Review of a minibinder against a 5-oxoprolinase subunit B family protein

The target is a 5-oxoprolinase subunit B family protein from Actinomycetes. Its site combines beta strands, where hydrophobic side chains lie among arginines and a glutamate, with loops rich in glycine, proline and aromatic residues.

Target sequence: MFPTDVRRLGARAVRVRVDPGTVEALRGHLAAEPLPGQRELVAGGESVTVLFDGADSATEAERVLGAMAPPEPVAADGPLVEIGVVYDGEDLRAVAEQLGTDEAGVVRMHTDRAWHVGFLGFAPGFAYLRSADAGPEIARRASPRVRVPAGAVGLAGEYSAVYPRTSPGGWQLIGRTDAELWSLDRDPPALLVPGTRVRFAAVRER

The starting binder, 79 residues in four helices: GLDIELLKKVVEQLIKDGNPMQNILYGYYELYKADPKNRSVSEKIFLTLAIVIYDFKLSPEARKLAEELYKEAIEEVES

Here is the predicted structure of the unmutated complex.
């Protein structure tokens, strides 16, 4: 069991702290089998937080979640998205140096891993991808970039991500993709939603 | 409603600190600017701030700003 932090956040929300390896299992369970009054659900790096339609629902949920046995770890079983990447990122060499390997080794590490949306796959389409496989943690840049272009593929800590829009950021940039992370032509518009599995594939420049 | 300038300051500080939540909060900031009456966006801002505050080790500057905005977000969601 996890006598983990079950914490009330204001009147309507409950935060459950869990081991990082079980975050997606808990999130997926609650998404498939919502608690009474469950309105919104988000996963963090070591937590799942649930917003309820009222205080009574949150109070009951607090009791239920506090008594819940940890969900069994399950293989990620959501849809698989393959993202083609041109591995020409400005930080690829720096990452290789950090890991004691060459650029090809960084690419293999990235493409050989099974990634999944670790937390927040909502609008506006930025998803933090985790791998169940143990791997190196990548230090962020000491000085964030003012502008990271849309489609940039990055690494930071244990995460990978694709920037859906131009924005500031301090992630190490290893490549770029032309995949549309956000498109109003889709339902839902975000390519990467909670539960999604991701595999990266090296592609040639176009 | 939420103080849009405070929300912007939180995002800017998270960018300075290299906090990965900056990208998500930036997206909600843009949506909130476009429609400040959208309760779903306000709720997502609240939940995102909870992750920022409780799941990350924040600089003192970021914590001060985020906690100030978080108190506003709680009031907004509960009103």

At the start, binder helix 3 lies across the strands, with L47 and I51 on target V42, E43 paired with target R12 and R39, and D55 with target R15. Helix 2 meets the aromatic residues, and helix 4 reaches the target loop around A11. All structures and binding effects here are computed, not measured, and may be mistaken. Each variant is built on the current lead and compared with it, and replacements always refer to the binder.

M21->Y + N23->P + I74->L outperforms the starting design in silico. In helix 2, Y21 keeps target F119 and trades target L120 for G44, while P23 keeps target F126 and adds W171. L74 in helix 4 only grazes the target. Proline's nonpolar ring plausibly suits its two aromatic neighbours, but no replacement is isolated. All three are carried forward as the current lead.

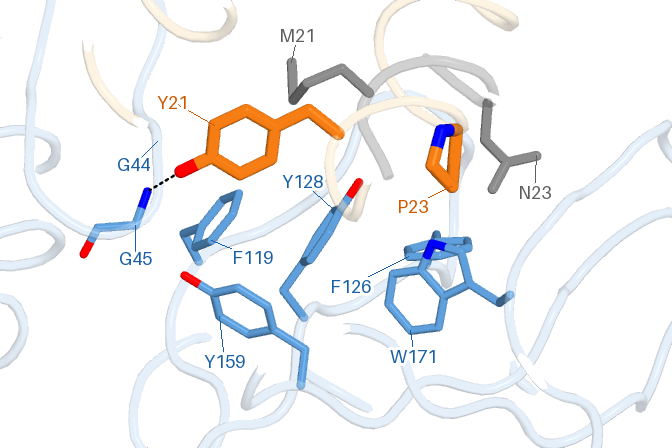
N23->P and M21->Y near target G44, F119, F126 and W171, with old side chains gray, new ones orange and target residues blue. In every panel, a dashed line is a polar contact in that particular model; only those that persist from model to model count as bonds in the text.

I24->V + L47->F + A50->Y is predicted to diminish binding sharply, and is dropped. The variant cannot be placed reliably, so its contacts are unknown. In the lead, I24 rests on target G121 and Y128, L47 nestles among target V42, T49 and L51, and A50 skims target L9. Two new rings may crowd helix 3 off the strands.

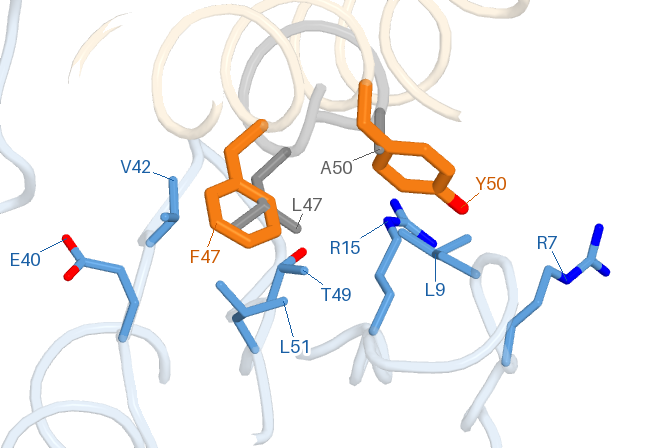
L47->F and A50->Y with target L9, V42, T49 and L51.

I24->R + Y26->F + E78->W is expected to be a weaker binder, so the lead stands. R24 gives up packing on target G121 and Y128 for contact with F119 and hydrogen bonds to the target backbone at A43 and L120. F26 stays against target S167 and P168, while W78 in helix 4 loses the hydrogen bond to the backbone of target A11. That loss, or the cost of a charge among nonpolar groups, may outweigh the new bonds.

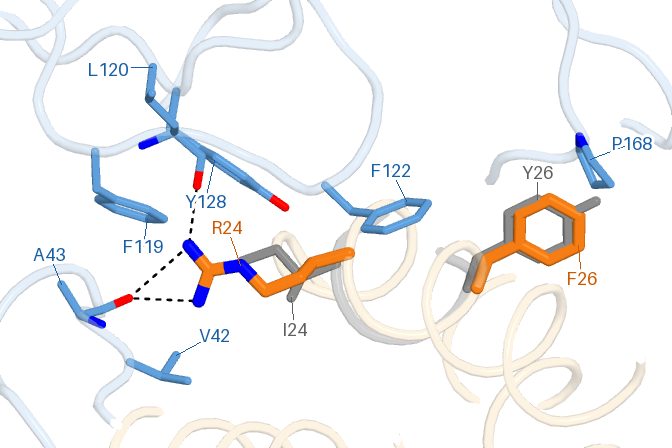
I24->R and Y26->F with target A43, F119, L120 and P168.

Q22->D alone is predicted to boost binding and joins the current lead. The glutamine, early in helix 2, only brushes the target loop from P168 to W171. Aspartate settles against target G169 and hydrogen bonds to the backbone of G170. Its short carboxylate probably suits the exposed backbone of this glycine pair.

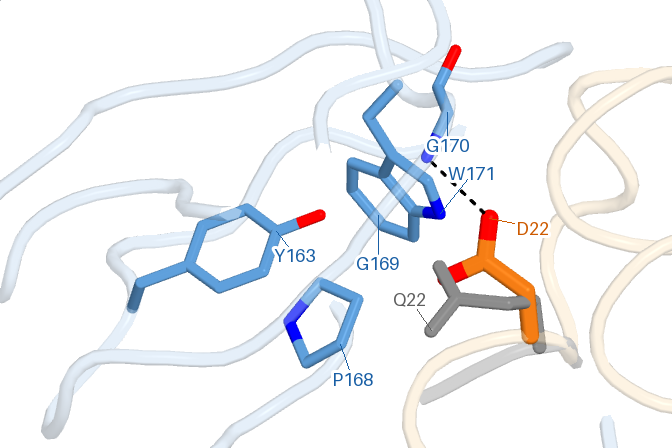
Q22->D beside target P168, G169, G170 and W171.

P20->N + E43->K + D55->R underperforms badly in silico and is set aside, with no dependable bound structure. In the lead, loop residue P20 sits on target A156 and Y159, its backbone bonded to target Y128 and W171. E43 and D55 form salt bridges with target R39 and R15, so reversing both charges likely turns attraction into repulsion.

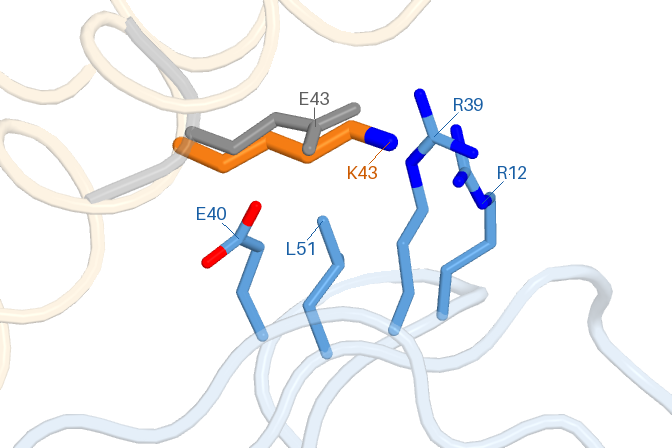
E43->K, laid onto the earlier design's pose, near target R12, R39, E40 and L51.

F46->W + A50->G + Y54->W + E78->R is expected to be a much weaker binder and is not kept. On helix 3, W46 adds target L51 and W54 adds target L9, but binder L47 loses target V50 and its backbone hydrogen bond to T49. R78 also loses the bond to target A11. The larger rings may unseat the helix, and glycine may destabilize it.

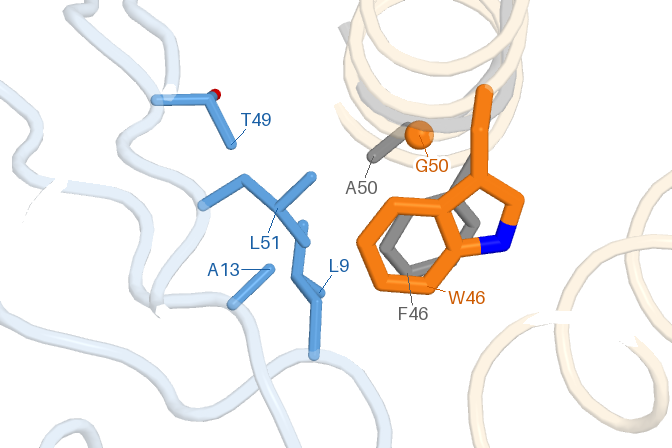
F46->W and A50->G with target L9, A13, T49 and L51.

For N19->M + P23->K + E43->T + Y54->Q, the prediction is greatly diminished binding, and the lead is unchanged. No trustworthy complex emerges. Loop residue N19 hardly meets the target in the lead, but P23 lies against target F126 and W171, E43 pairs with target R39, and Y54 leans on target R15. Disturbing these separate patches together may be too costly.

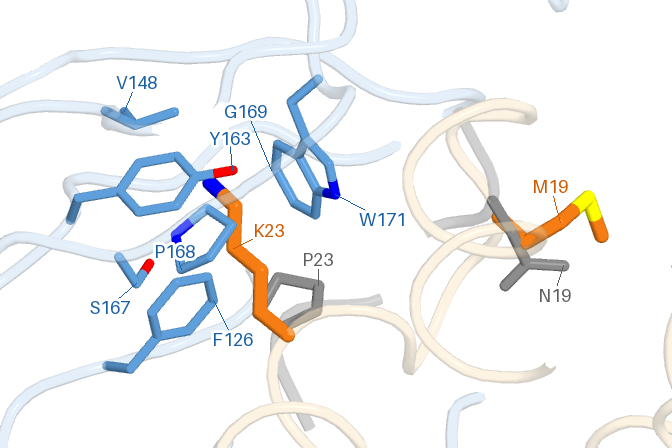
P23->K and N19->M, laid onto the earlier design's pose, near target F126, P168 and W171.

E43->S + F46->W + E78->I underperforms by a wide margin in silico and is discarded. S43 touches target E40 but loses target L51 and the salt bridge to R39. I78 has no polar side chain to bond with target A11. W46 again reaches target L51, and binder L47 again loses its bond to target T49. The added hydrophobic surface apparently fails to repay the lost polar contacts.

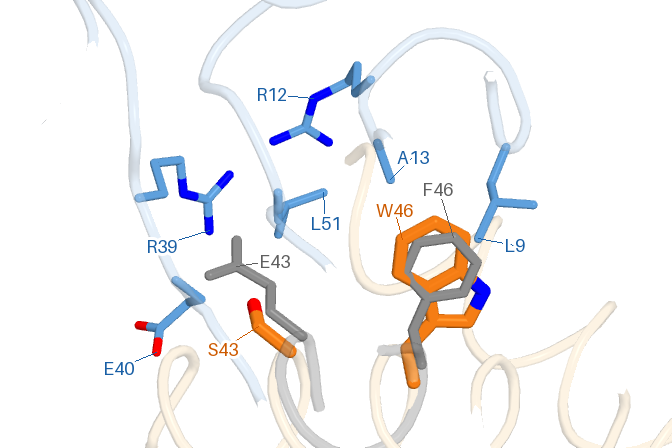
E43->S and F46->W with target A13, R39, E40 and L51.

Y26->H + S40->H + T48->Y + D55->K is predicted to diminish binding severely, leaving the lead in place. Y48 gains packing on target V42, but the other three new residues hold no stable contact. Gone are Y26's packing on target S167 and P168, S40's hydrogen bond to target E40, and D55's links to target R15 and S47. That arginine probably repels the lysine.

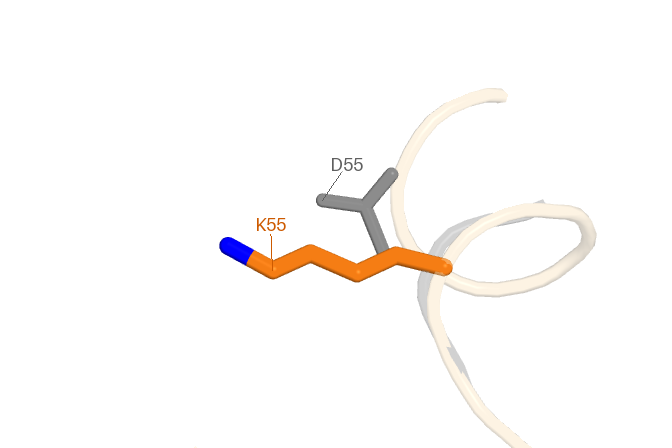
D55->K, with the old binder laid onto the new pose and no target residue near enough to draw.

D22->H + L47->Y + Y54->W + D55->H is expected to be a far weaker binder and is dropped. Its position on the target is uncertain, so only the old contacts offer clues. Tyrosine may be too large and polar for L47's seat among target V42, T49 and L51, and histidine lacks the negative charge that D55 offers target R15.

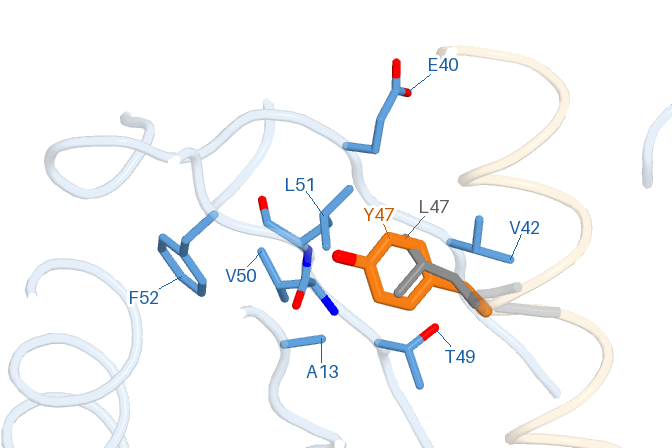
L47->Y, laid onto the earlier design's pose, among target E40, V42, T49 and L51.

I15->W + G27->I + E43->Y + T48->I strongly underperforms the lead in silico and is not adopted. W15 in helix 1 keeps target P144 and P168 but loses G169, while binder P20 loses target A156 and its bond to W171. Y43 forfeits the salt bridge to target R39, and neither new isoleucine packs firmly on the target. Both the loop contacts and the lost charge pair could contribute.

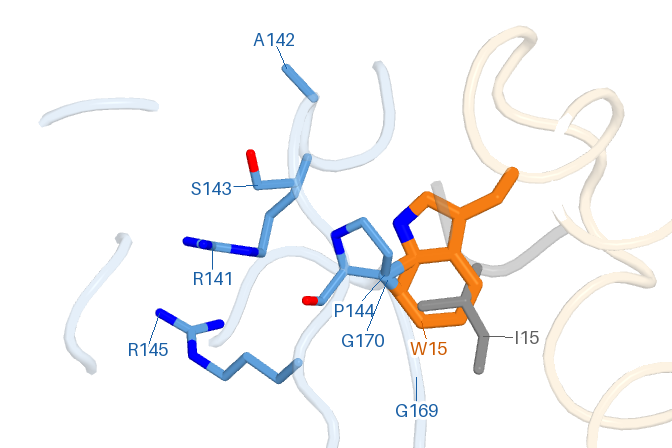
I15->W near target A142, P144, G169 and G170.

Y21->A + L47->Q + I51->L + Y70->R is predicted to diminish binding greatly, and the lead stays. No reliable placement is found. Alanine removes the ring that meets target G44 and F119, glutamine makes L47's hydrophobic contact polar, and leucine reshapes I51's fit against target V42 through G44. Y70 in helix 4 scarcely reaches the target. Lost hydrophobic fit is a plausible cause.

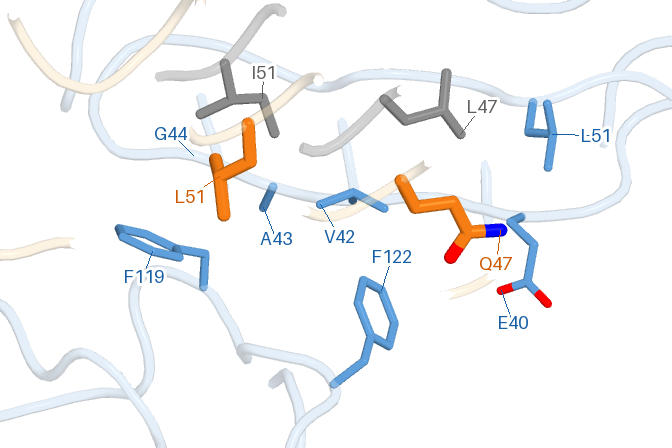
L47->Q and I51->L with target V42, A43, G44 and L51.

Y21->M + I24->M + L31->Q + K37->N is expected to be a stronger binder and becomes the current lead. Restored M21 keeps target F119 but gives up G44 and a bond to G45. M24 keeps target G121 and exchanges Y128 for F119. Q31 rests on target F122 as leucine does, and loop residue 37 makes no lasting contact either way. Binder D55 also gains hydrogen bonds to the target backbone at G45, E46 and S47. Flexible methionines may let the binder settle more closely, though the four effects cannot be separated.

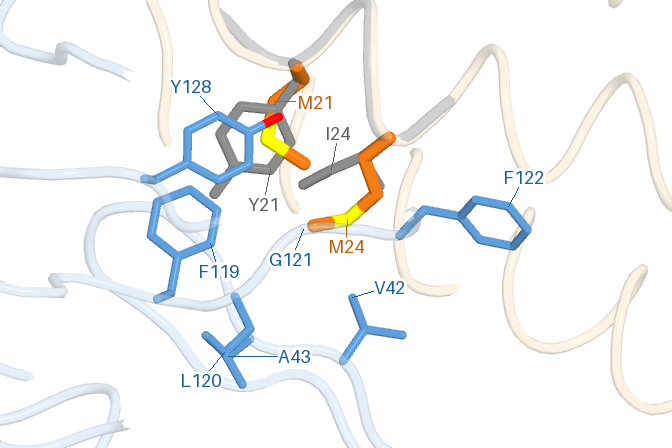
I24->M and Y21->M with target F119, L120, G121 and Y128.

D22->H + P23->N + E78->D performs about level with the lead in silico and is not carried forward. H22 preserves the bond to target G170 and picks up W171, which N23 lets go. D78 retains the bond to target A11. Keeping both bonds to the target backbone may explain the tolerance.

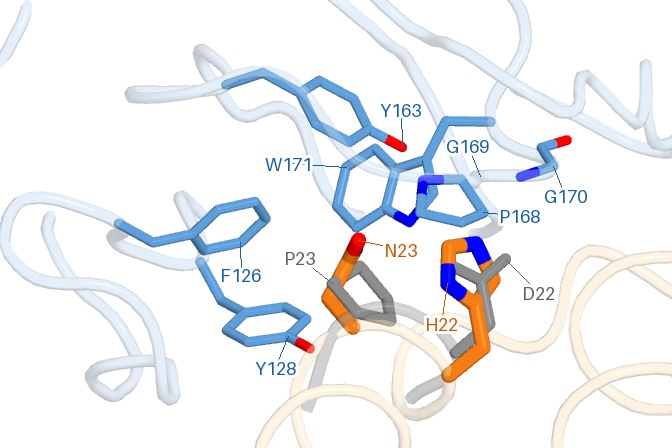
D22->H and P23->N with target F126, G169, G170 and W171.

N19->R leaves predicted binding essentially unchanged, so the lead is retained. This loop position goes from grazing target W171 to a salt bridge with target E137, while binder D22 loses its packing on target G169. The changes may cancel, or the bridge may be worth little in competition with water.

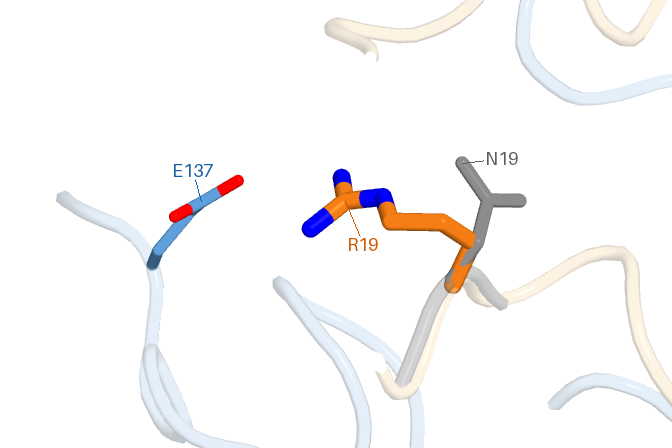
N19->R with target E137.

The best design overall carries Q22->D + N23->P + I24->M + L31->Q + K37->N + I74->L. It far outperforms the start in silico, and its interface is modelled with confidence.

Final sequence: GLDIELLKKVVEQLIKDGNPMDPMLYGYYEQYKADPNNRSVSEKIFLTLAIVIYDFKLSPEARKLAEELYKEALEEVES

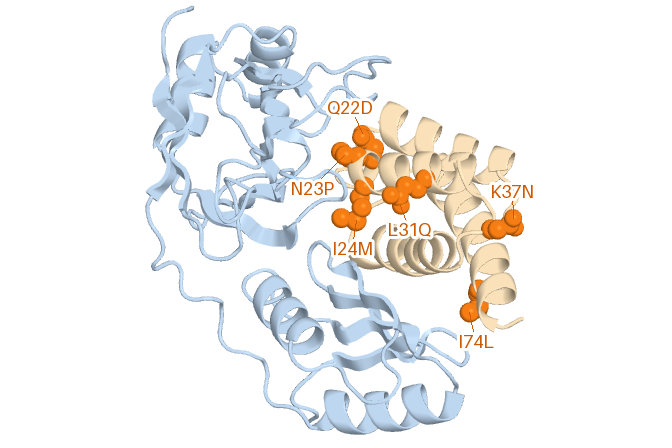
The whole final complex, with the target pale blue, the binder pale orange and side chains that differ from the start as orange spheres.

The predictions favor a helix that lays aliphatic L47 and I51 on the target strands around V42 and T49, flanked by acids: E43 for target R39, and D55 for target R15 and the G45 to S47 backbone. Every variant altering these binder positions fares far worse, though always alongside other replacements. At binder position 78, either acid keeps the bond to target A11.

On the loop side, the predictions favor binder P20 against target A156 and Y159, flexible nonpolar side chains at 21 and 24 around target F119, and a residue at 22 that bonds to the backbone of target G170. Aspartate there is the only gain isolated by a single replacement. Proline at 23 fits target F126 and W171 but appears replaceable. The predictions argue against removing or reversing the charges at binder 43 and 55, against aromatic or polar residues at 47, and, more tentatively, against arginine at 24 or tryptophan at 46 and 54.